Side-chain replacements in a minibinder against a bacterial polyketide cyclase/dehydrase

The site on this bacterial polyketide cyclase/dehydrase poses a mixed chemical problem. Nonpolar side chains from strands, loops and a helix lie beside lysines, arginines and exposed backbone, so a binder must cover a greasy surface while accommodating its polar neighbors.

Target sequence: MTKVSVSASMPVRPDQAWATASDLSRFGEWLALHEGWRGDVPSEIKTGTVLTSVISVKGLRNRITWSVTSYDPPNGMTLSGEGKAGVKALLELKLRPDGDGAKGELDVEFTGPGMFGPISAAVGRTLKGDLHKSLEKLAQLVD

Starting 78-residue minibinder: SEADEEFLAEVAFLALFSGGDEEEKRKFRERARELVRRHPQHADLVEELRQFPGVDDPARIAAFLENVQRKVAERARQ

Co-folded model of the target and the binder:
Amino acid sequence: MTKVSVSASMPVRPDQAWATASDLSRFGEWLALHEGWRGDVPSEIKTGTVLTSVISVKGLRNRITWSVTSYDPPNGMTLSGEGKAGVKALLELKLRPDGDGAKGELDVEFTGPGMFGPISAAVGRTLKGDLHKSLEKLAQLVD
Amino acid sequence: SEADEEFLAEVAFLALFSGGDEEEKRKFRERARELVRRHPQHADLVEELRQFPGVDDPARIAAFLENVQRKVAERARQ
């Protein structure tokens, strides 16, 4: 299992950042690895919503099917995902007030075959870099 | 080493995420050539990796990745 947590400051308050961060149609503007959605994308997200994303890893496209397990605007949401070959992911986005702005946190757990020891550490370092850049892009996007 | 870490991460991503259609296989071949160029000491492991695009068999992938970690560690001690 690999766990990664990153955070970044946002220049707007949580409710303003949430409008962008929760907009599924805009994930491709900031979220690393996200290439797009497959199938219908609902106009409203709630607990129990199911989504299929297309991700790109090292130029190779793959699908993850997500279930929204927690939806608490403007504070956060949690998605539980399954991919091929026994791959599972847990993604949590959190926003909290921080002065005149917000602090965003993105937590990812990733499991799969062989995901332990040196491989888990190496994968975690790669994902951490990508996710930190994603939050920085989101911070710029919410302006 | 940092080179070995990069190799391990990329091998894991490719083994877990490579699809089996022709476009995905073409992309995989491009990545495999790049891996060999950057890590010539592991070219044999990259050759074994070529069997995995489209494979959806967790036990087979786990066994491969365990072997890769073991061999990379053995080579680092030589």
């Amino acid at each position: 299992m690999t766990k990664v947590s990153v955070s970044a400051s946002m220049p707007v308050r949580p409710d303003q950042a949430w409008a962008t961060a929760s907009d599924l149609s805009r994930f491709g503007e900031w979220l690393a690895l996200h290439e797009g959605w497959r199938g219908d994308v609902p106009s409203e997200i709630k607990t129990g919503t199911v989504l299929t994303s297309v991700i790109s890893v090292k130029g190779l496209r793959n699908r993850i099917t997500w279930s929204v397990t927690s939806y608490d605007p403007p504070n956060g949401m949690t998605l539980s995902g399954e991919g091929k070959a026994g791959v599972k992911a847990l993604l949590e986005l959190k926003l909290r007030p921080d002065g005149d702005g917000a602090k965003g946190e993105l937590d990812v757990e990733f499991t799969g075959p062989g995901m332990f020891g040196p491989i888990s550490a190496a994968v975690g370092r790669t994902l951490k870099g990508d996710l930190h850049k994603s939050l920085e892009k989101l911070a710029q996007l919410v302006d | 080493s940092e080179a070995d870490e990069e190799f391990l991460a990329e091998v894991a991503f490719l083994a877990l995420f490579s699809g089996g259609d022709e476009e995905e296989k073409r992309k995989f071949r491009e990545r495999a050539r790049e891996l060999v160029r950057r890590h010539p000491q592991h070219a044999d492991l990259v050759e074994e990796l070529r069997q995995f695009p489209g494979v959806d068999d967790p036990a087979r992938i786990a066994a491969f990745l365990e072997n890769v970690q073991r061999k990379v560690a053995e080579r680092a001690r030589q």

All structures and binding outcomes here come from computation rather than experiment. Each variant is compared with the template, the best design up to that point.

With K27L/D56E, predicted binding stays about level, and the template is unchanged. Binder Lys27 sits near the like charge of target Arg61, whereas leucine only grazes target Gly59 and Leu60. Binder Asp56 hydrogen-bonds to the backbone of target Ala85, a bond that glutamate trades for contact with target Lys84. Relieved repulsion may offset the lost bond.

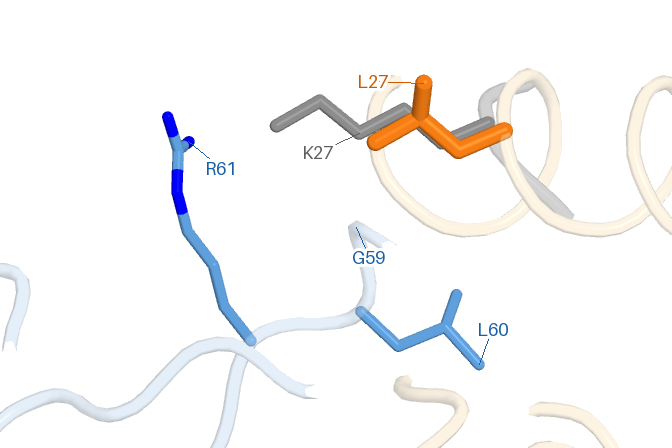
K27L near target Gly59, Leu60 and Arg61, with the old side chain gray, the new one orange and target residues blue. Each close-up shows one of several predicted models, with close polar atoms joined by dashes; some don't hold up in repeat predictions, and the text doesn't count them.

The K27R/D56T pair enhances predicted affinity and enters the template. Arg27, in the binder's second helix, remains close to the charge of target Arg61, but rests against that residue and hydrogen-bonds to the backbone of target Gly59. Binder Thr56 gives up the bond to target Ala85. The arginine's new contacts plausibly supply the gain, although neither replacement is tested alone.

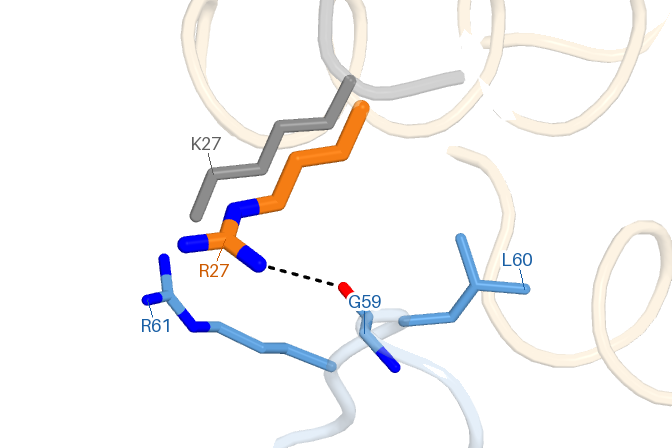
K27R beside target Gly59, Leu60 and Arg61.

The L65Q variant loses predicted affinity and is dropped. Leu65, in the binder's fourth helix, lies against target Gly114 and Ile119. Glutamine reaches the same residues, but probably pays for placing a polar amide against a nonpolar surface. A new salt bridge between binder Glu10 and target Lys58 does not compensate.

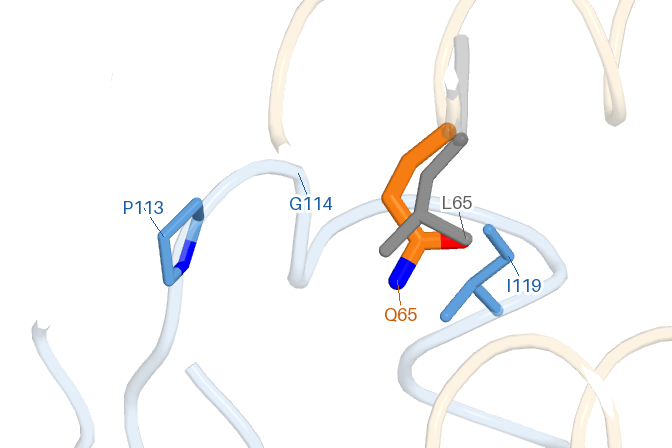
L65Q with target Pro113, Gly114 and Ile119.

For L8T/F17S/R31Y, the computed verdict is an impaired binder. The binder's loop residue Phe17 spans target Ile55, Val57, Leu60, Arg61, Asn62 and Phe110. Serine keeps Leu60 and forms hydrogen bonds with target Asn62 and Lys84, but abandons most of that surface. Binder Thr8 loses target Pro118, and binder Tyr31 lacks the arginine's bond to the backbone of target Lys58. Any of these losses could contribute.

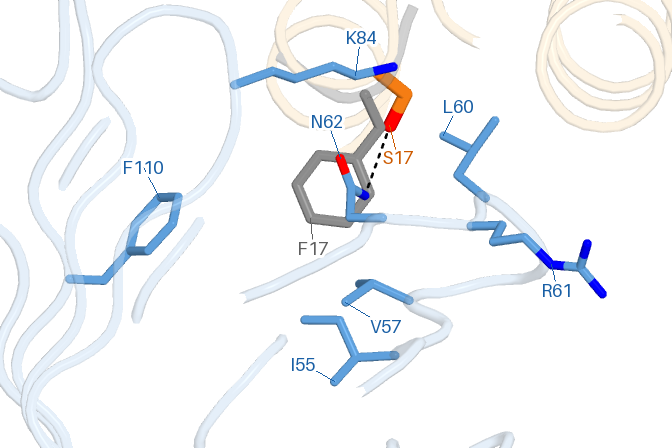
F17S among target Ile55, Val57, Leu60, Asn62, Lys84 and Phe110.

Grafting L14I/R31K/Q69E onto the template leaves its modelled grip about the same, so the set is not adopted. Binder Ile14 still meets target Leu60, and binder Lys31 preserves the backbone bond to target Lys58. Binder Glu69 loses glutamine's bond to the backbone of target Ile119, but touches both it and Pro118. New polar contacts elsewhere, including a salt bridge from binder Glu24 to target Arg61, may balance the loss.

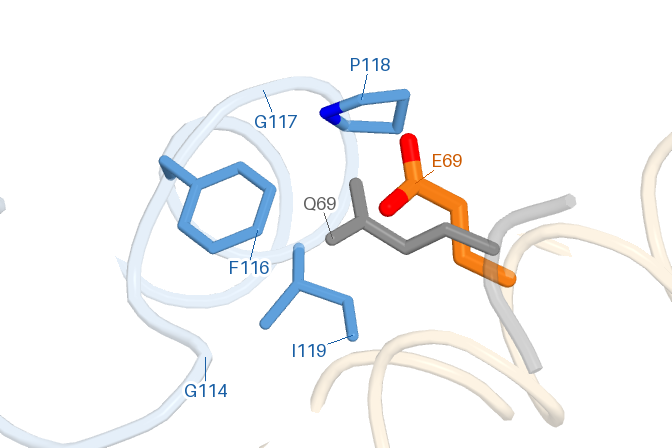
Q69E near target Phe116, Pro118 and Ile119.

Predicted binding goes down with L8W/E24R/R31W, which is discarded. Binder Trp8 retains leucine's contacts with target Pro118 and Ile119. Binder Arg24 bonds to the backbone of target Gly59 but brings another positive charge toward target Arg61. Binder Trp31 forfeits the backbone bond to target Lys58, and binder Leu14 loses target Leu60. Repulsion and disturbed packing are both plausible causes.

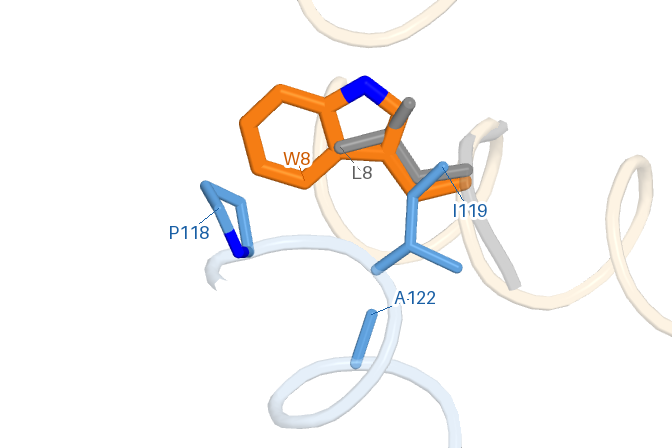
L8W beside target Pro118, Ile119 and Ala122.

The A9L/L14M pair is roughly neutral for predicted affinity and is not retained. In the binder's first helix, Leu9 extends alanine's contact with target Ala122 to Val123 and Thr126, while Met14 still meets target Leu60. Binder Phe13 loses target Thr126, however, suggesting that the added bulk redistributes contact more than it adds any.

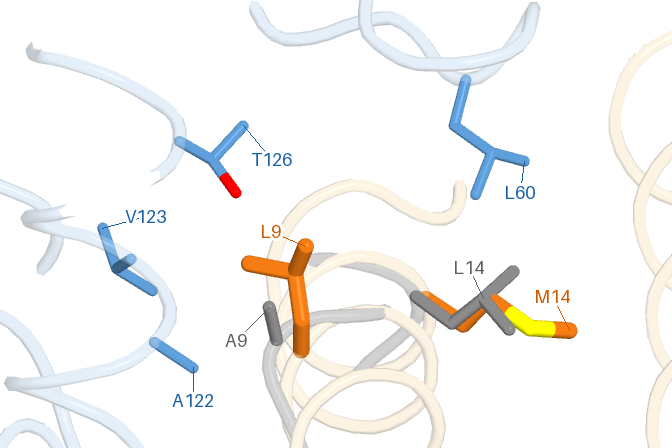
A9L and L14M with target Leu60, Ala122, Val123 and Thr126.

The L65W variant loses much of its predicted affinity and is set aside. Tryptophan keeps leucine's contacts with target Gly114 and Ile119 and adds a hydrogen bond to the backbone of target Pro113. The contacts alone do not explain the loss. Together with the glutamine result, it suggests a space that suits a nonpolar side chain of moderate size.

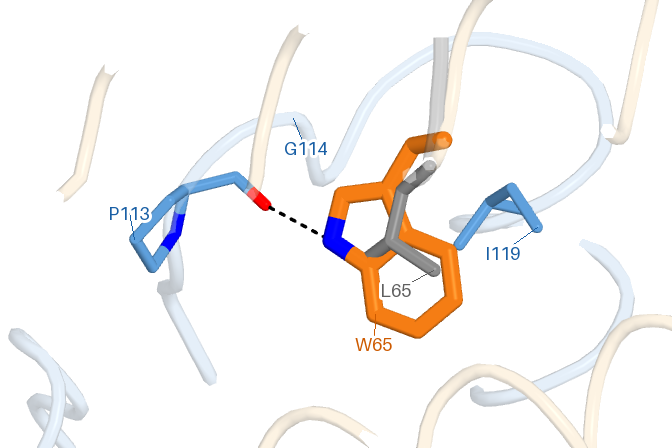
L65W against target Pro113, Gly114 and Ile119.

For E10A, the prediction is an improved binder, which becomes the template. Glu10, in the binder's first helix, lies against target Lys58, which alanine scarcely reaches. Binder Gly19 gains a backbone hydrogen bond to target Lys84, while binder Arg31 no longer leans on target Lys58. The benefit may be indirect, perhaps through alanine's preference for helices or a small shift in docking.

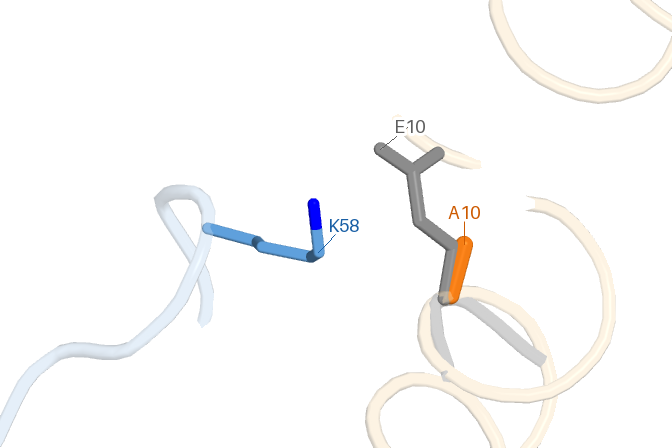
E10A beside target Lys58.

Adding E24S/F28H/F52M tightens the modelled grip, and all three replacements are carried forward. Binder Ser24 gives up glutamate's salt bridge to target Lys84 and most of its contact with target Arg61. Binder His28 settles against target Leu60, which phenylalanine only brushes, and binder position 52 has no steady contact either way. Binder Phe17 now also reaches target Val87 and Phe110, and the backbone of binder Leu16 bonds to target Asn62. Better seating of this segment may explain the gain, which cannot be assigned to one replacement.

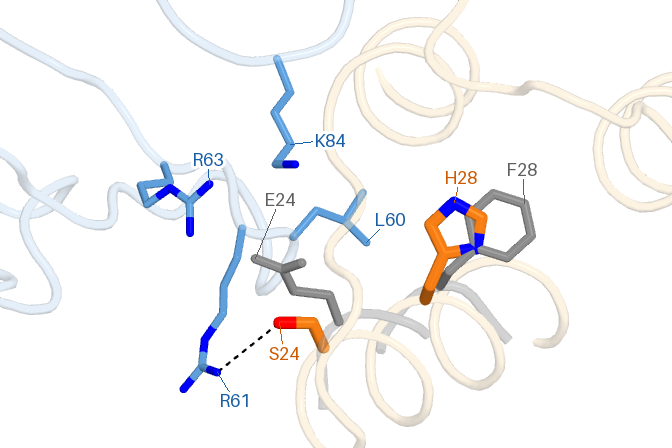
E24S and F28H near target Leu60, Arg61, Arg63 and Lys84.

With V36G/N67R, predicted binding falls, and the template stands. Neither binder position touches the target steadily, before or after. Even so, binder Phe17 loses target Val87, and two salt bridges disappear, from binder Asp21 to target Arg61 and from binder Arg27 to target Glu35. The effect appears to travel through the binder's fold.

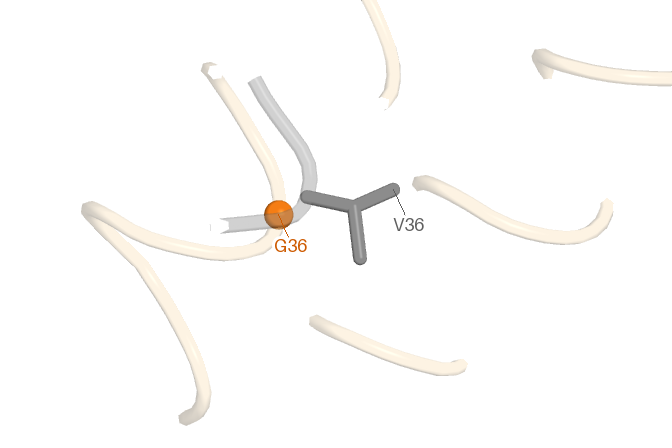
V36G, with no target residue close enough to be drawn.

The L14I/L65P pair sharply reduces predicted affinity and is rejected. No reliable bound arrangement emerges to compare with the contacts of binder Leu14 (target Leu60) and binder Leu65 (target Gly114 and Ile119). Ile14 appeared earlier in a neutral variant, so the likelier cause is proline, which lacks the backbone NH needed to continue the fourth helix.

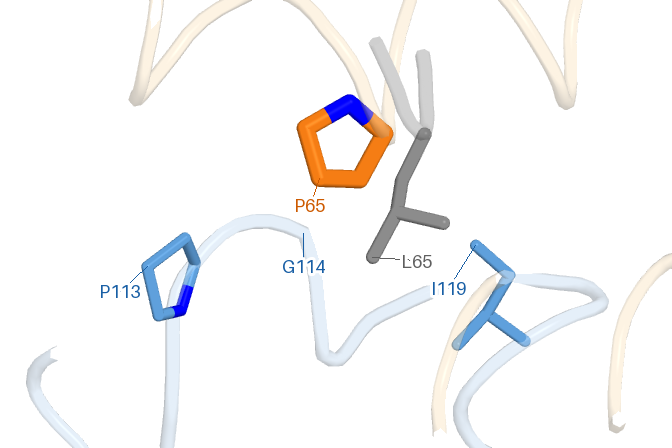
L65P with target Pro113, Gly114 and Ile119.

The L8K/F13R/E66L variant suffers a large loss of predicted affinity and is dropped, with its docking too uncertain for new contacts to be assigned. In the template, binder Leu8 covers target Pro118 and Ile119, binder Phe13 meets target Val57, Val123, Thr126 and Leu127, and binder Glu66 rests on target Phe116. Placing two positive charges on largely nonpolar surfaces is a likely cause, though Leu66 may contribute.

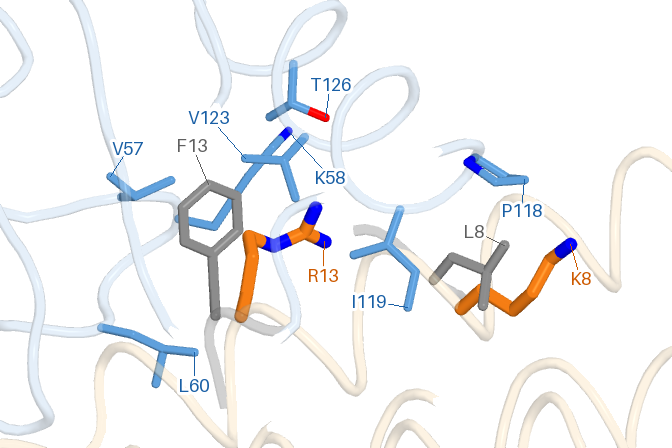
F13R and L8K near target Val57, Pro118, Ile119, Val123 and Thr126.

For V36G alone, the computed verdict is a weaker binder, and it is not kept. Position 36 remains away from the target, yet the same Val87 contact and both salt bridges vanish as with V36G/N67R, so N67R is not needed for that loss. Glycine probably loosens the binder's second helix, which presents Arg27, His28 and Arg31 to the target.

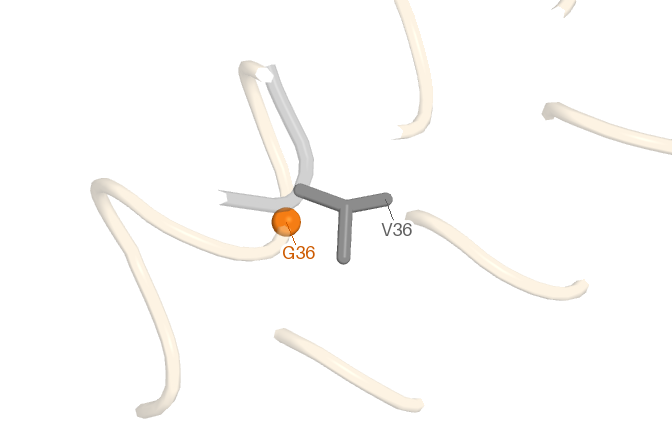
V36G, shown without target residues because none is near enough.

Grafting F13L/F17Q/E66D onto the template greatly loosens its modelled grip, and the set is discarded. Binder Leu13 keeps target Val57 and Val123 and picks up Leu60, but loses Thr126 and Leu127. Binder Gln17 retains only target Arg61 from phenylalanine's broad footprint, and the shorter binder Asp66 no longer reaches target Phe116. Lost aromatic coverage is the most plausible explanation, although the replacements are not separated.

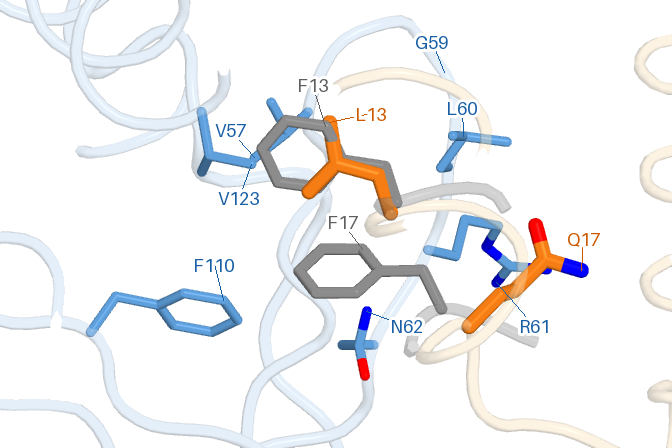
F17Q and F13L among target Val57, Leu60, Arg61, Asn62, Phe110 and Val123.

Predicted binding declines with L8V, so leucine stays. Valine, in the binder's first helix, touches target Ile119 but not Pro118. Binder Phe17 also loses target Val87, and binder Glu66 loses target Phe116. The Pro118 contact also lapses in neutral variants, so the cost may lie in how a shorter, β-branched residue seats the helix.

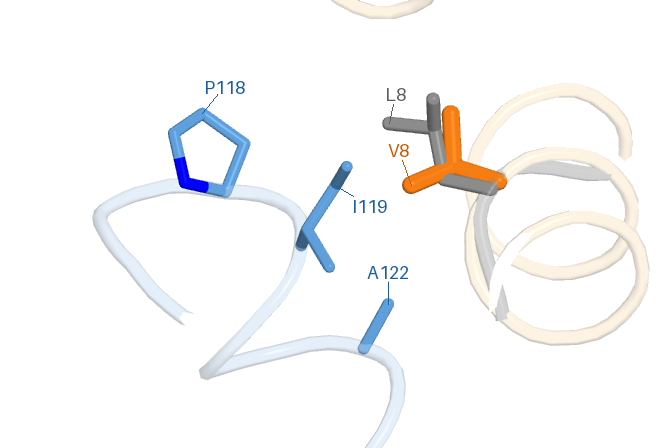
L8V beside target Pro118, Ile119 and Ala122.

The E6R/K25R/P53I combination lowers predicted affinity and is not adopted. None of these binder positions contacts the target steadily in either form. The salt bridges from binder Asp21 and Arg27 are again lost, along with the contact between binder Phe17 and target Val87. Altered charge or loop shape may be responsible, but the contacts do not show which.

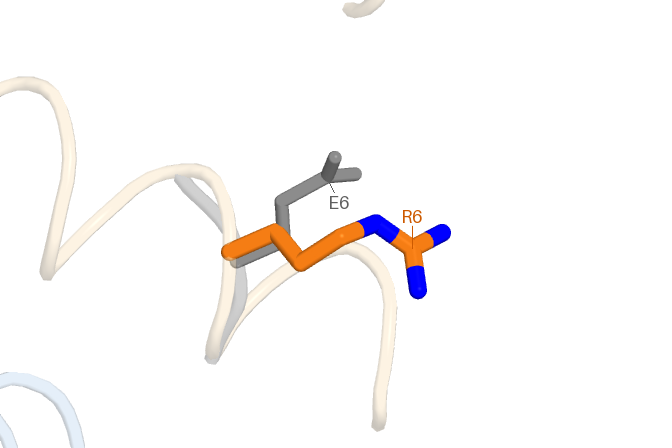
E6R, with no target residue within drawing range.

The best design carries E10A/E24S/K27R/F28H/F52M/D56T. It has a confidently modelled interface and is predicted to bind far better than the starting design.

Final sequence: SEADEEFLAAVAFLALFSGGDEESKRRHRERARELVRRHPQHADLVEELRQMPGVTDPARIAAFLENVQRKVAERARQ

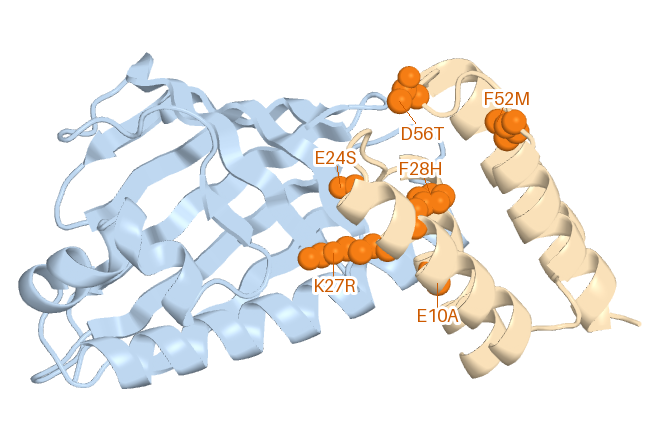
The final complex, with the target pale blue, the binder pale orange and side chains that differ from the start as orange spheres.

The predictions favor a nonpolar center built on binder Phe13, against target Val57, Val123, Thr126 and Leu127, and binder Phe17, across the target's strands. These rings are replaced only in combination with other changes, but every such variant fares worse. Single replacements support leucine at binder positions 8 and 65, flanking target Ile119, while position 14 appears to accept several nonpolar side chains against target Leu60.

At the polar edge, the models favor binder Arg27 and Arg31 bonding to the backbone of target Gly59 and Lys58, with salt bridges from binder Arg27 to target Glu35 and binder Asp21 to target Arg61. Alanine is preferred at binder position 10, and Ser24 and His28 are supported as part of a group. The predictions disfavor polar or charged side chains in the nonpolar center, tryptophan or proline at binder position 65, and glycine at position 36, even though that position makes no steady contact with the target.